Engineer: The target is a bacterial thermonuclease family protein: MLKRFVVCLIALLAFTHPAGADFRSYAVVQDDASLLIRNTIVRLYGIYIPDPSLYCGRNLRPSFCGNRAAVALNFKIQGFVTCREMGSYNDGSISAVCWAGRSNFDDGVDLGAYLVREGLALAGPDAPFEYRALERIAQANGLGIWGFQVDSFRPAPRF

The starting minibinder is: SEEELKRRFRMNLEVLKEFVAFLDRLEPRLNKKDKKLYKELKEFIKEVEKSGDPYSPELKKKIEKLLPKAVKSAADLREMQFAEKKKAQ

Computed backbone of the complex, before any changes:
């Protein structure tokens, strides 16, 4: 009873947003790890993907400067993605949670969570709890970008 | 190093405490699975607070098992909220 009441309150507070229905489409991974879906750029909700130039070419391992998040997404996405629009940006792109392999029988892989879990993205200030938890786990295990000096990857606090 | 391992444990413990605080607000409404996890997390946090050696191998092993459960539970709760909103439409 109260779970439905809480959900109703959340829905009322978000009443100005279009009702978010999941949509399924082919996605083309862009070099910056955004997804091109039906002529719209989709940015994964709740994450920040550091610019590779922040650590590329500086006394680090061989100058592999490709966006590692984009490479990981290309390997993870094998056909359709399922996305849920969360908002939009001024440049016409949208923010969305997207899954690979989601169906009635498989929850699929949340792509934002996957990148954060692998240390290929940071949780943004409005990220869901699970993204922040995955980031702390990835950081604790030294995964991905957390294998380098991390202060240069996290942007200055801003709101 | 030992200092890094302690920092990792403290960071992970704070994640669990934040999740417990979130579940505190939902407690009588939690399903059976999440209510069990909620009790398990509170007991673990109490165990850590009473421990003279909070960085013991046993506590490290427990927190490493609990974190994925908390992450999964948070994702499931978010999906349940979405499903309930969709059904109300």
């Amino acid at each position: 009873m109260l779970k439905r009441f809480v959900v109703c309150l959340i829905a009322l507070l978000a009443f100005t947003h279009p009702a978010g229905a999941d949509f399924r489409s082919y996605a083309v991974v862009q070099d910056d790890a955004s997804l091109l879906i039906r002529n719209t750029i989709v940015r994964l909700y709740g994450i920040y993907i550091p610019d590779p130039s922040l650590y590329c070419g500086r006394n680090l391992r061989p100058s592999f400067c490709g966006n590692r998040a984009a490479v990981a997404l290309n390997f993870k996405i094998q056909g359709f993605v399922t996305c849920r629009e969360m908002g939009s940006y001024n440049d016409g792109s949208i923010s969305a949670v997207c899954w690979a392999g989601r169906s009635n029988f498989d929850d699929g892989v949340d792509l934002g969570a996957y990148l954060v879990r692998e240390g290929l993205a940071l949780a943004g200030p409005d990220a869901p709890f699970e993204y922040r938890a995955l980031e702390r786990i990835a950081q604790a295990n030294g995964l991905g970008i957390w294998g380098f000096q991390v202060d240069s990857f996290r942007p200055a606090p801003r709101f | 190093s030992e200092e890094e391992l302690k920092r990792r444990f403290r960071m992970n413990l704070e994640v669990l405490k934040e999740f417990v605080a979130f579940l505190d607000r939902l407690e009588p409404r939690l399903n059976k699975k999440d209510k069990k996890l909620y009790k398990e997390l509170k007991e673990f946090i109490k165990e850590v607070e009473k421990s003279g050696d909070p960085y013991s191998p046993e506590l490290k092993k427990k927190i490493e098992k609990l974190l994925p459960k908390a992450v999964k539970s948070a994702a499931d709760l978010r999906e349940m909220q979405f499903a309930e909103k969709k059904k109300a439409q």

Analyst: Every structure and outcome here comes from comparing computed predictions, not from measurement.

Engineer: Would swapping the binder's Glu18 to Lys and Lys85 to Phe be a step backward?

Analyst: Yes, predicted binding worsens sharply, leaving no reliable pose. Glu18 forms a salt bridge with the target's Arg136, which lysine would probably repel. Lys85 has no stable contact to lose, though its swap may also contribute.

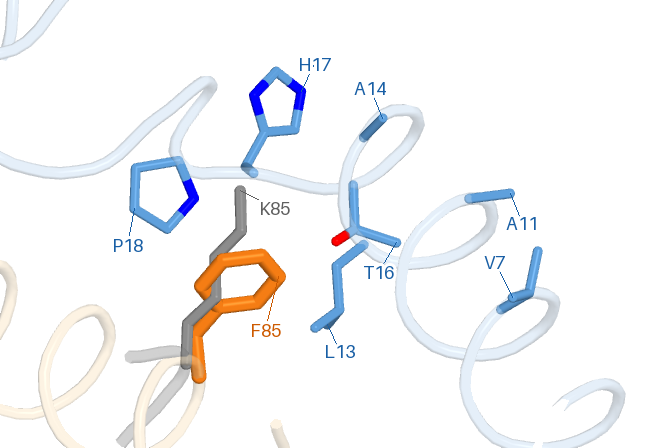
Lys85 to Phe near the target's Leu13, Thr16 and His17, with the old side chain gray, the new one orange and target residues blue. These views use one predicted model apiece and draw its polar contacts as dashes; the discussion ignores those that don't recur across predictions.

Engineer: Do Phe82 to Leu and Lys85 to Arg reduce the binder's hold?

Analyst: Yes, the modelled hold is greatly reduced, and placement becomes uncertain. Phe82 rests against the target's Gly20, Asp22 and Arg84, a surface the smaller leucine may cover poorly.

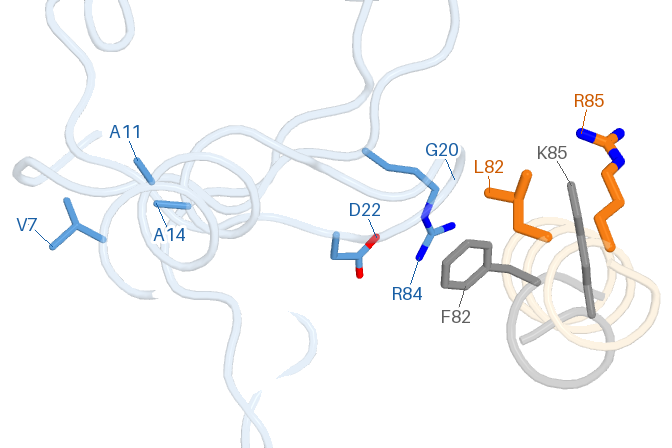
Phe82 to Leu and Lys85 to Arg, with the target's Gly20, Asp22 and Arg84.

Engineer: Do Leu67 to Phe and Glu79 to Pro weaken the interaction?

Analyst: Yes, severely, in the prediction. Phenylalanine may crowd the target's Ile137, where Leu67 sits. Proline cannot make Glu79's salt bridges to the target's Arg84 and Arg102, and could distort the binder's third helix.

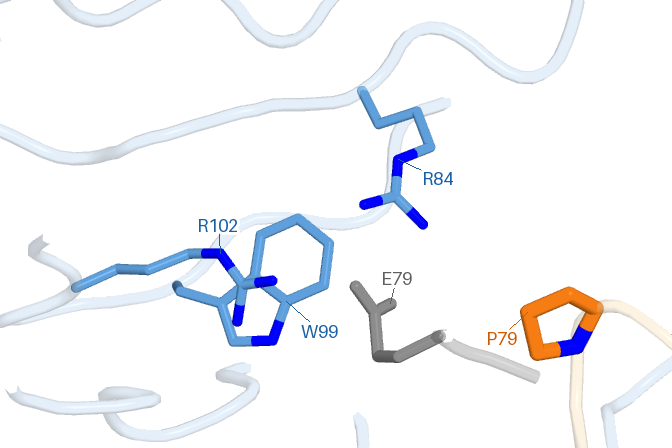
Glu79 to Pro, overlaid on the earlier pose, with the target's Arg84, Trp99 and Arg102.

Engineer: Would Met11 to Val with Ala75 to Ser be a setback?

Analyst: No, a large predicted step forward, making this mutant the running best. Val11 keeps methionine's contact with the target's Arg136 and adds Ala140, while Ser75, like alanine, only grazes the target's Glu130. The pose shifts, and the binder's Arg7 gains a hydrogen bond to Ala140's backbone. A compact side chain may seat the first helix better, but neither swap is isolated.

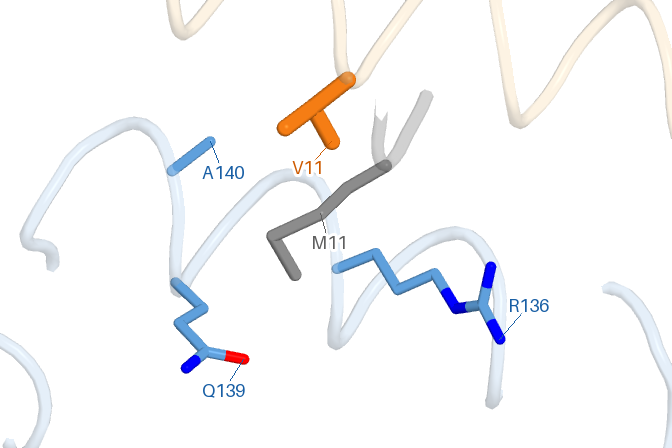
Met11 to Val, with the target's Arg136, Gln139 and Ala140.

Engineer: Building on that, do Phe19 to Leu and Lys72 to Glu loosen the hold?

Analyst: Yes, the computed hold is far looser, without a dependable pose. Phe19's ring lies against the target's Phe129, and Lys72 pairs with the target's Asp107. Losing the ring or introducing charge repulsion could each be responsible.

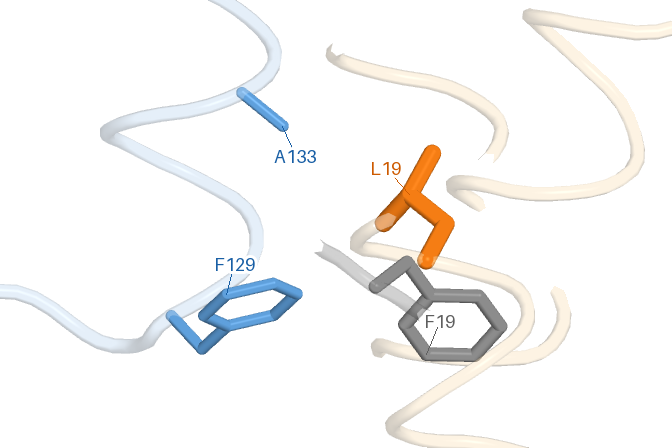
Phe19 to Leu, with the target's Phe129 and Ala133.

Engineer: Do Arg8 to His and Arg78 to Leu weaken the interaction?

Analyst: Yes, it is predicted to weaken greatly. Arg8 touches the target's Ala140 and Asn141, which the shorter histidine may not reach. Leucine gives up Arg78's salt bridges to the target's Asp110 and Glu130, perhaps without compensating contacts.

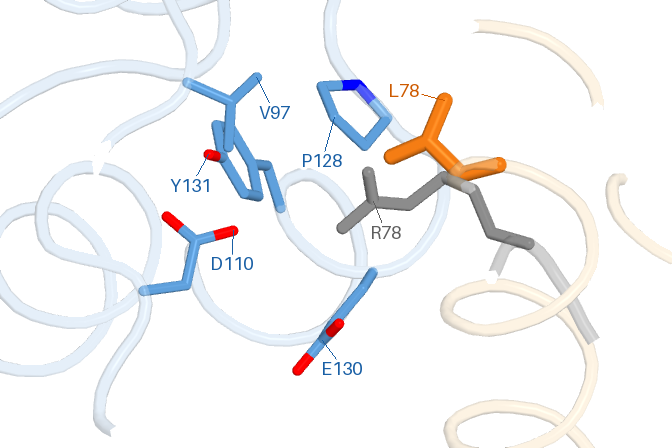
Arg78 to Leu, with the target's Asp110, Pro128 and Glu130.

Engineer: Would Val11 to Leu with Glu79 to Ala be a step backward?

Analyst: Yes, a large one in the model, with no settled pose. Leucine may fit less neatly than valine against the target's Arg136 and Ala140. Alanine removes Glu79's salt bridges and offers little surface in return.

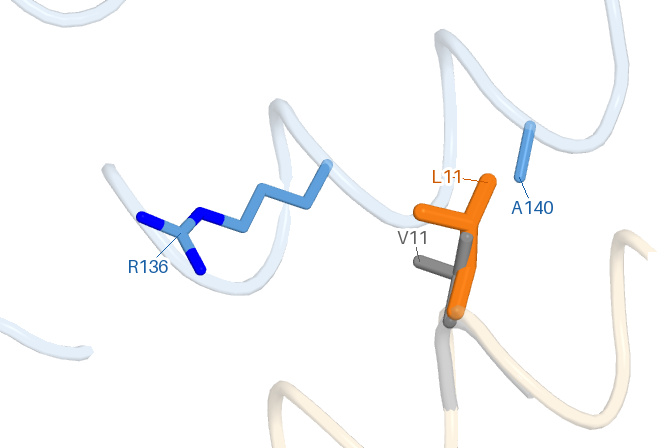
Val11 to Leu, overlaid on the earlier pose, with the target's Arg136 and Ala140.

Engineer: Do Val71 to Leu and Gln81 to Glu reduce the hold?

Analyst: No, the predicted hold becomes firmer, so this is the running best. Leu71 keeps valine's contact with the target's Leu134. Where Gln81 had no lasting partner, Glu81 nestles against the target's Pro128 and Phe129 and hydrogen-bonds to Phe129's backbone. The binder's Glu14 also pairs with the target's Arg136, although Glu79 loses its bridge to the target's Arg102. Credit cannot be divided between the swaps.

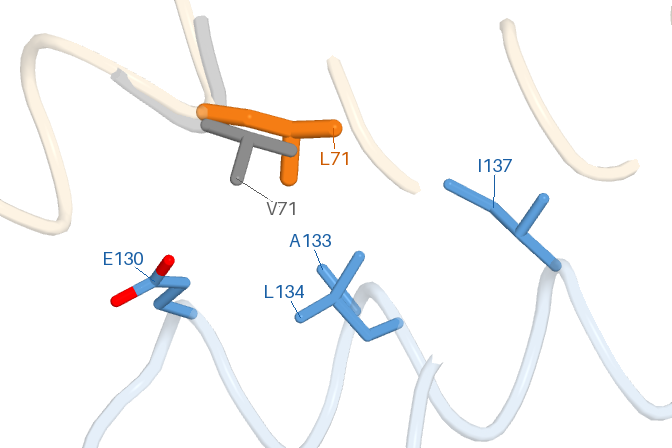
Val71 to Leu, with the target's Ala133, Leu134 and Ile137.

Engineer: From there, do Glu18 to Leu and Phe19 to Leu weaken the interaction?

Analyst: Yes, the modelled interaction is much weaker. Both original residues lean on the target's Phe129, and Glu18 also bridges to the target's Arg136. Leucines supply neither charge nor ring, which plausibly explains the decline.

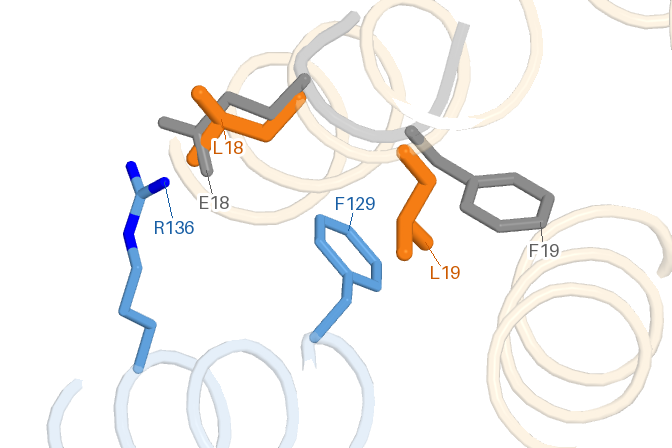
Glu18 to Leu and Phe19 to Leu, overlaid on the earlier pose, with the target's Phe129 and Arg136.

Engineer: Would Arg8 to His with Arg78 to Val set the binder back?

Analyst: Yes, predicted binding falls steeply. Arg8's hydrogen bond to the target's Asn141 is at stake, and short, uncharged valine cannot replace Arg78's bridges to the target's Asp110 and Glu130. Both mutants changing Arg78 so far carry His8, so the cause remains ambiguous.

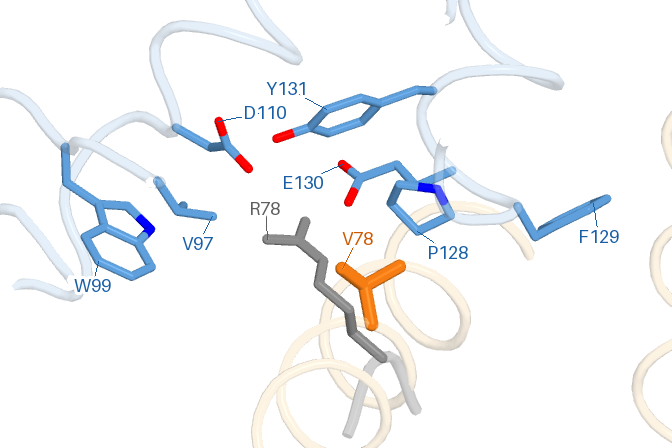
Arg78 to Val, with the target's Asp110, Pro128 and Glu130.

Engineer: Do Leu71 to Phe and Glu79 to Val reduce the hold?

Analyst: Yes, the computed hold drops sharply, leaving no trustworthy placement. A rigid ring may be too bulky beside the target's Leu134, while valine forfeits Glu79's bridge to the target's Arg84 and suits helices poorly.

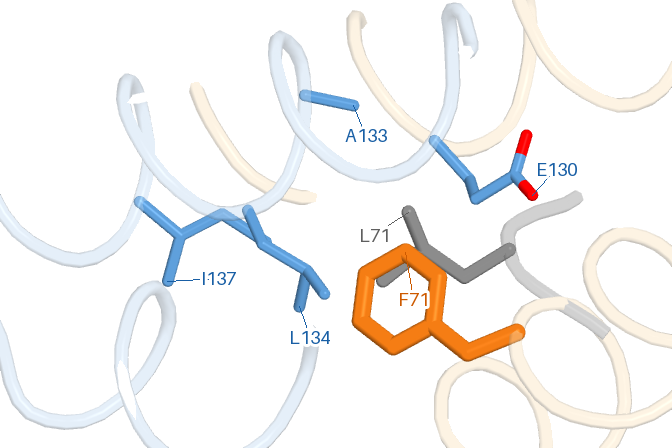
Leu71 to Phe, with the target's Ala133, Leu134 and Ile137.

Engineer: Do Arg8 to Ile and Asn12 to Tyr weaken the interaction?

Analyst: No, it is predicted to tighten, and this mutant becomes the running best. Ile8 merely brushes the target's Ala140 and Asn141, losing arginine's hydrogen bond. But where Asn12 hardly reached the target's Ile137, Tyr12 lies against it and hydrogen-bonds to Asn141. Tyrosine seems to take over arginine's role, though the swaps come together. The binder's Phe22 also gains contact with the target's Phe129, while Lys72 loses its salt bridge.

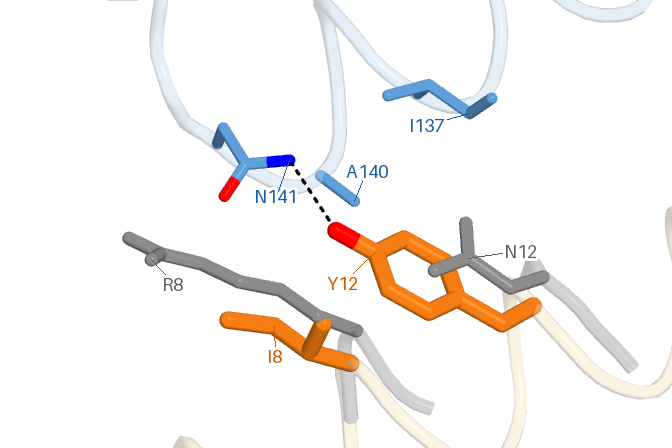
Arg8 to Ile and Asn12 to Tyr, with the target's Ile137, Ala140 and Asn141.

Engineer: On that design, would Phe19 to Gly with Lys85 to Asn be a step backward?

Analyst: Yes, predicted binding worsens. Gly19 scarcely meets the target's Phe129, and Asn85 loses the salt bridge that Lys85 now makes with the target's Asp126. The pose shifts, and the binder's Phe22 leaves Phe129 as its Leu71 moves onto it, apparently without making up the loss.

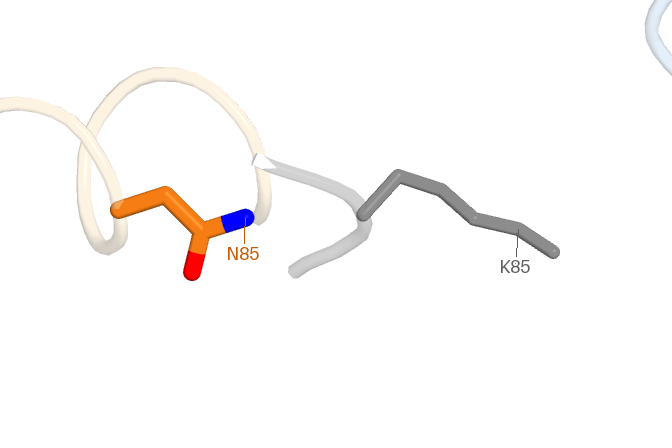
Lys85 to Asn, with the old binder overlaid on the new pose and no target residue near enough to draw.

Engineer: Do Arg78 to Met and Lys85 to Arg reduce the hold?

Analyst: No, the predicted hold is about the same, and the running best stays. Met78 trades salt bridges with the target's Asp110 and Glu130 for packing against its Val97 and Tyr131, keeping Pro128. Arg85 exchanges the bridge to the target's Asp126 for backbone hydrogen bonds to Asp126 and Ala127. Long, flexible side chains seem able to find alternative partners here.

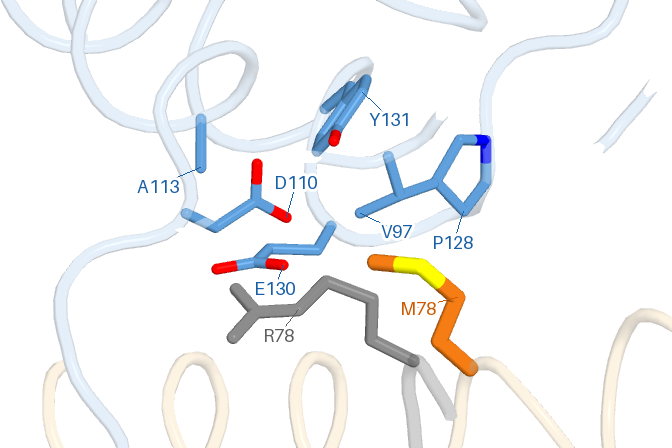
Arg78 to Met, with the target's Val97, Pro128 and Tyr131.

Engineer: Do Arg78 to Met and Glu79 to Trp weaken the interaction?

Analyst: No, the modelled interaction is essentially unaffected, so neither swap is kept. Met78 again contacts the target's Pro128 and Tyr131. Trp79 abandons salt bridges to the target's Arg84 and Arg102 but spreads across its Arg84, Met86, Val97 and Trp99. Broad packing may substitute for charge, as proline, alanine and valine presumably could not.

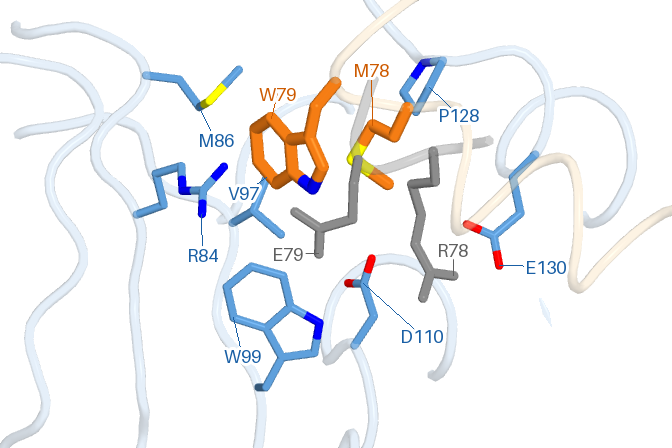
Arg78 to Met and Glu79 to Trp, with the target's Arg84, Met86, Val97, Trp99 and Pro128.

Engineer: Would Ile8 to Asn with Leu71 to Tyr be a setback?

Analyst: Yes, a large predicted one. Ile8 has little contact to lose, whereas Leu71 now sits against the target's Ile137. The earlier Phe71 mutant also fared badly, suggesting that rings crowd this spot, though both had accompanying swaps.

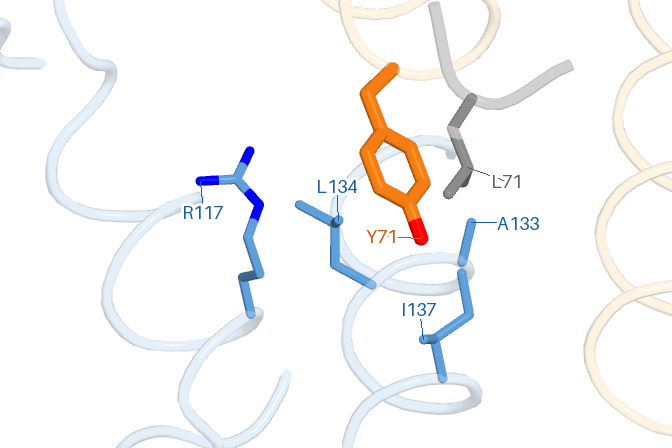
Leu71 to Tyr, with the target's Ala133, Leu134 and Ile137.

Engineer: Do Val11 to Gln and Ala74 to Lys reduce the hold?

Analyst: Yes, the predicted hold is greatly reduced, with no convincing pose. Glutamine is longer and more polar than the valine against the target's Arg136 and Ala140. Ala74 touches the target's Glu130, where lysine may lack room despite its complementary charge.

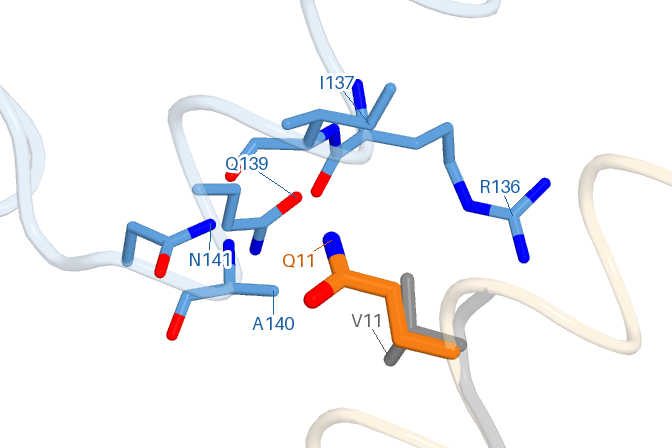
Val11 to Gln, overlaid on the earlier pose, with the target's Arg136 and Ala140.

Engineer: Which design comes out best overall?

Analyst: The one carrying Ile8, Val11, Tyr12, Leu71, Ser75 and Glu81, predicted to bind far better than the start: SEEELKRIFRVYLEVLKEFVAFLDRLEPRLNKKDKKLYKELKEFIKEVEKSGDPYSPELKKKIEKLLPKALKSASDLREMEFAEKKKAQ

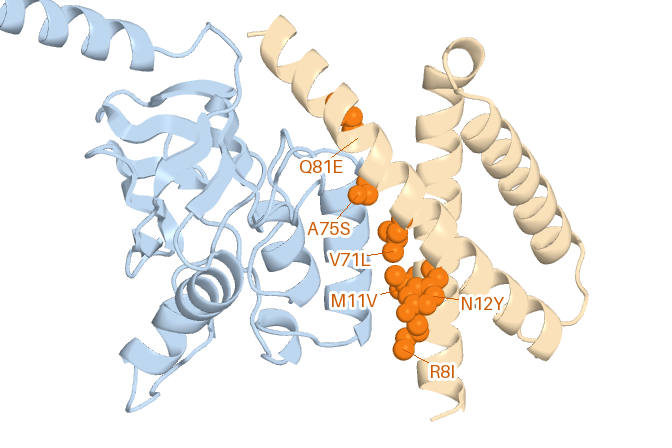
The final complex, with the target pale blue, the binder pale orange and side chains differing from the start as orange spheres.

Engineer: What does this target want from a binder?

Analyst: The predictions favor close nonpolar packing along the target's helix from Phe129 to Asn141. The binder supplies compact Val11 and Val15 by Arg136, Tyr12, Leu67 and Leu71 against Ile137, and aromatic Phe19 and Phe22 against Phe129. Its Phe82 covers a separate target patch around Met86 and Val97.

Polar contacts frame that packing: binder Glu18 with target Arg136, Tyr12 with Asn141, Glu81 with Phe129's backbone, and Lys85 with Asp126. Binder positions 78 and 79 appear to need either complementary charge or substantial packing, as with Met78 and Trp79.

The predictions discourage shrinking binder positions 19, 78, 79 or 82 to leucine or smaller, enlarging 11 or 74, rings at 67 or 71, and removing Glu18's charge. Since every mutant pairs swaps, each single-position preference remains an inference.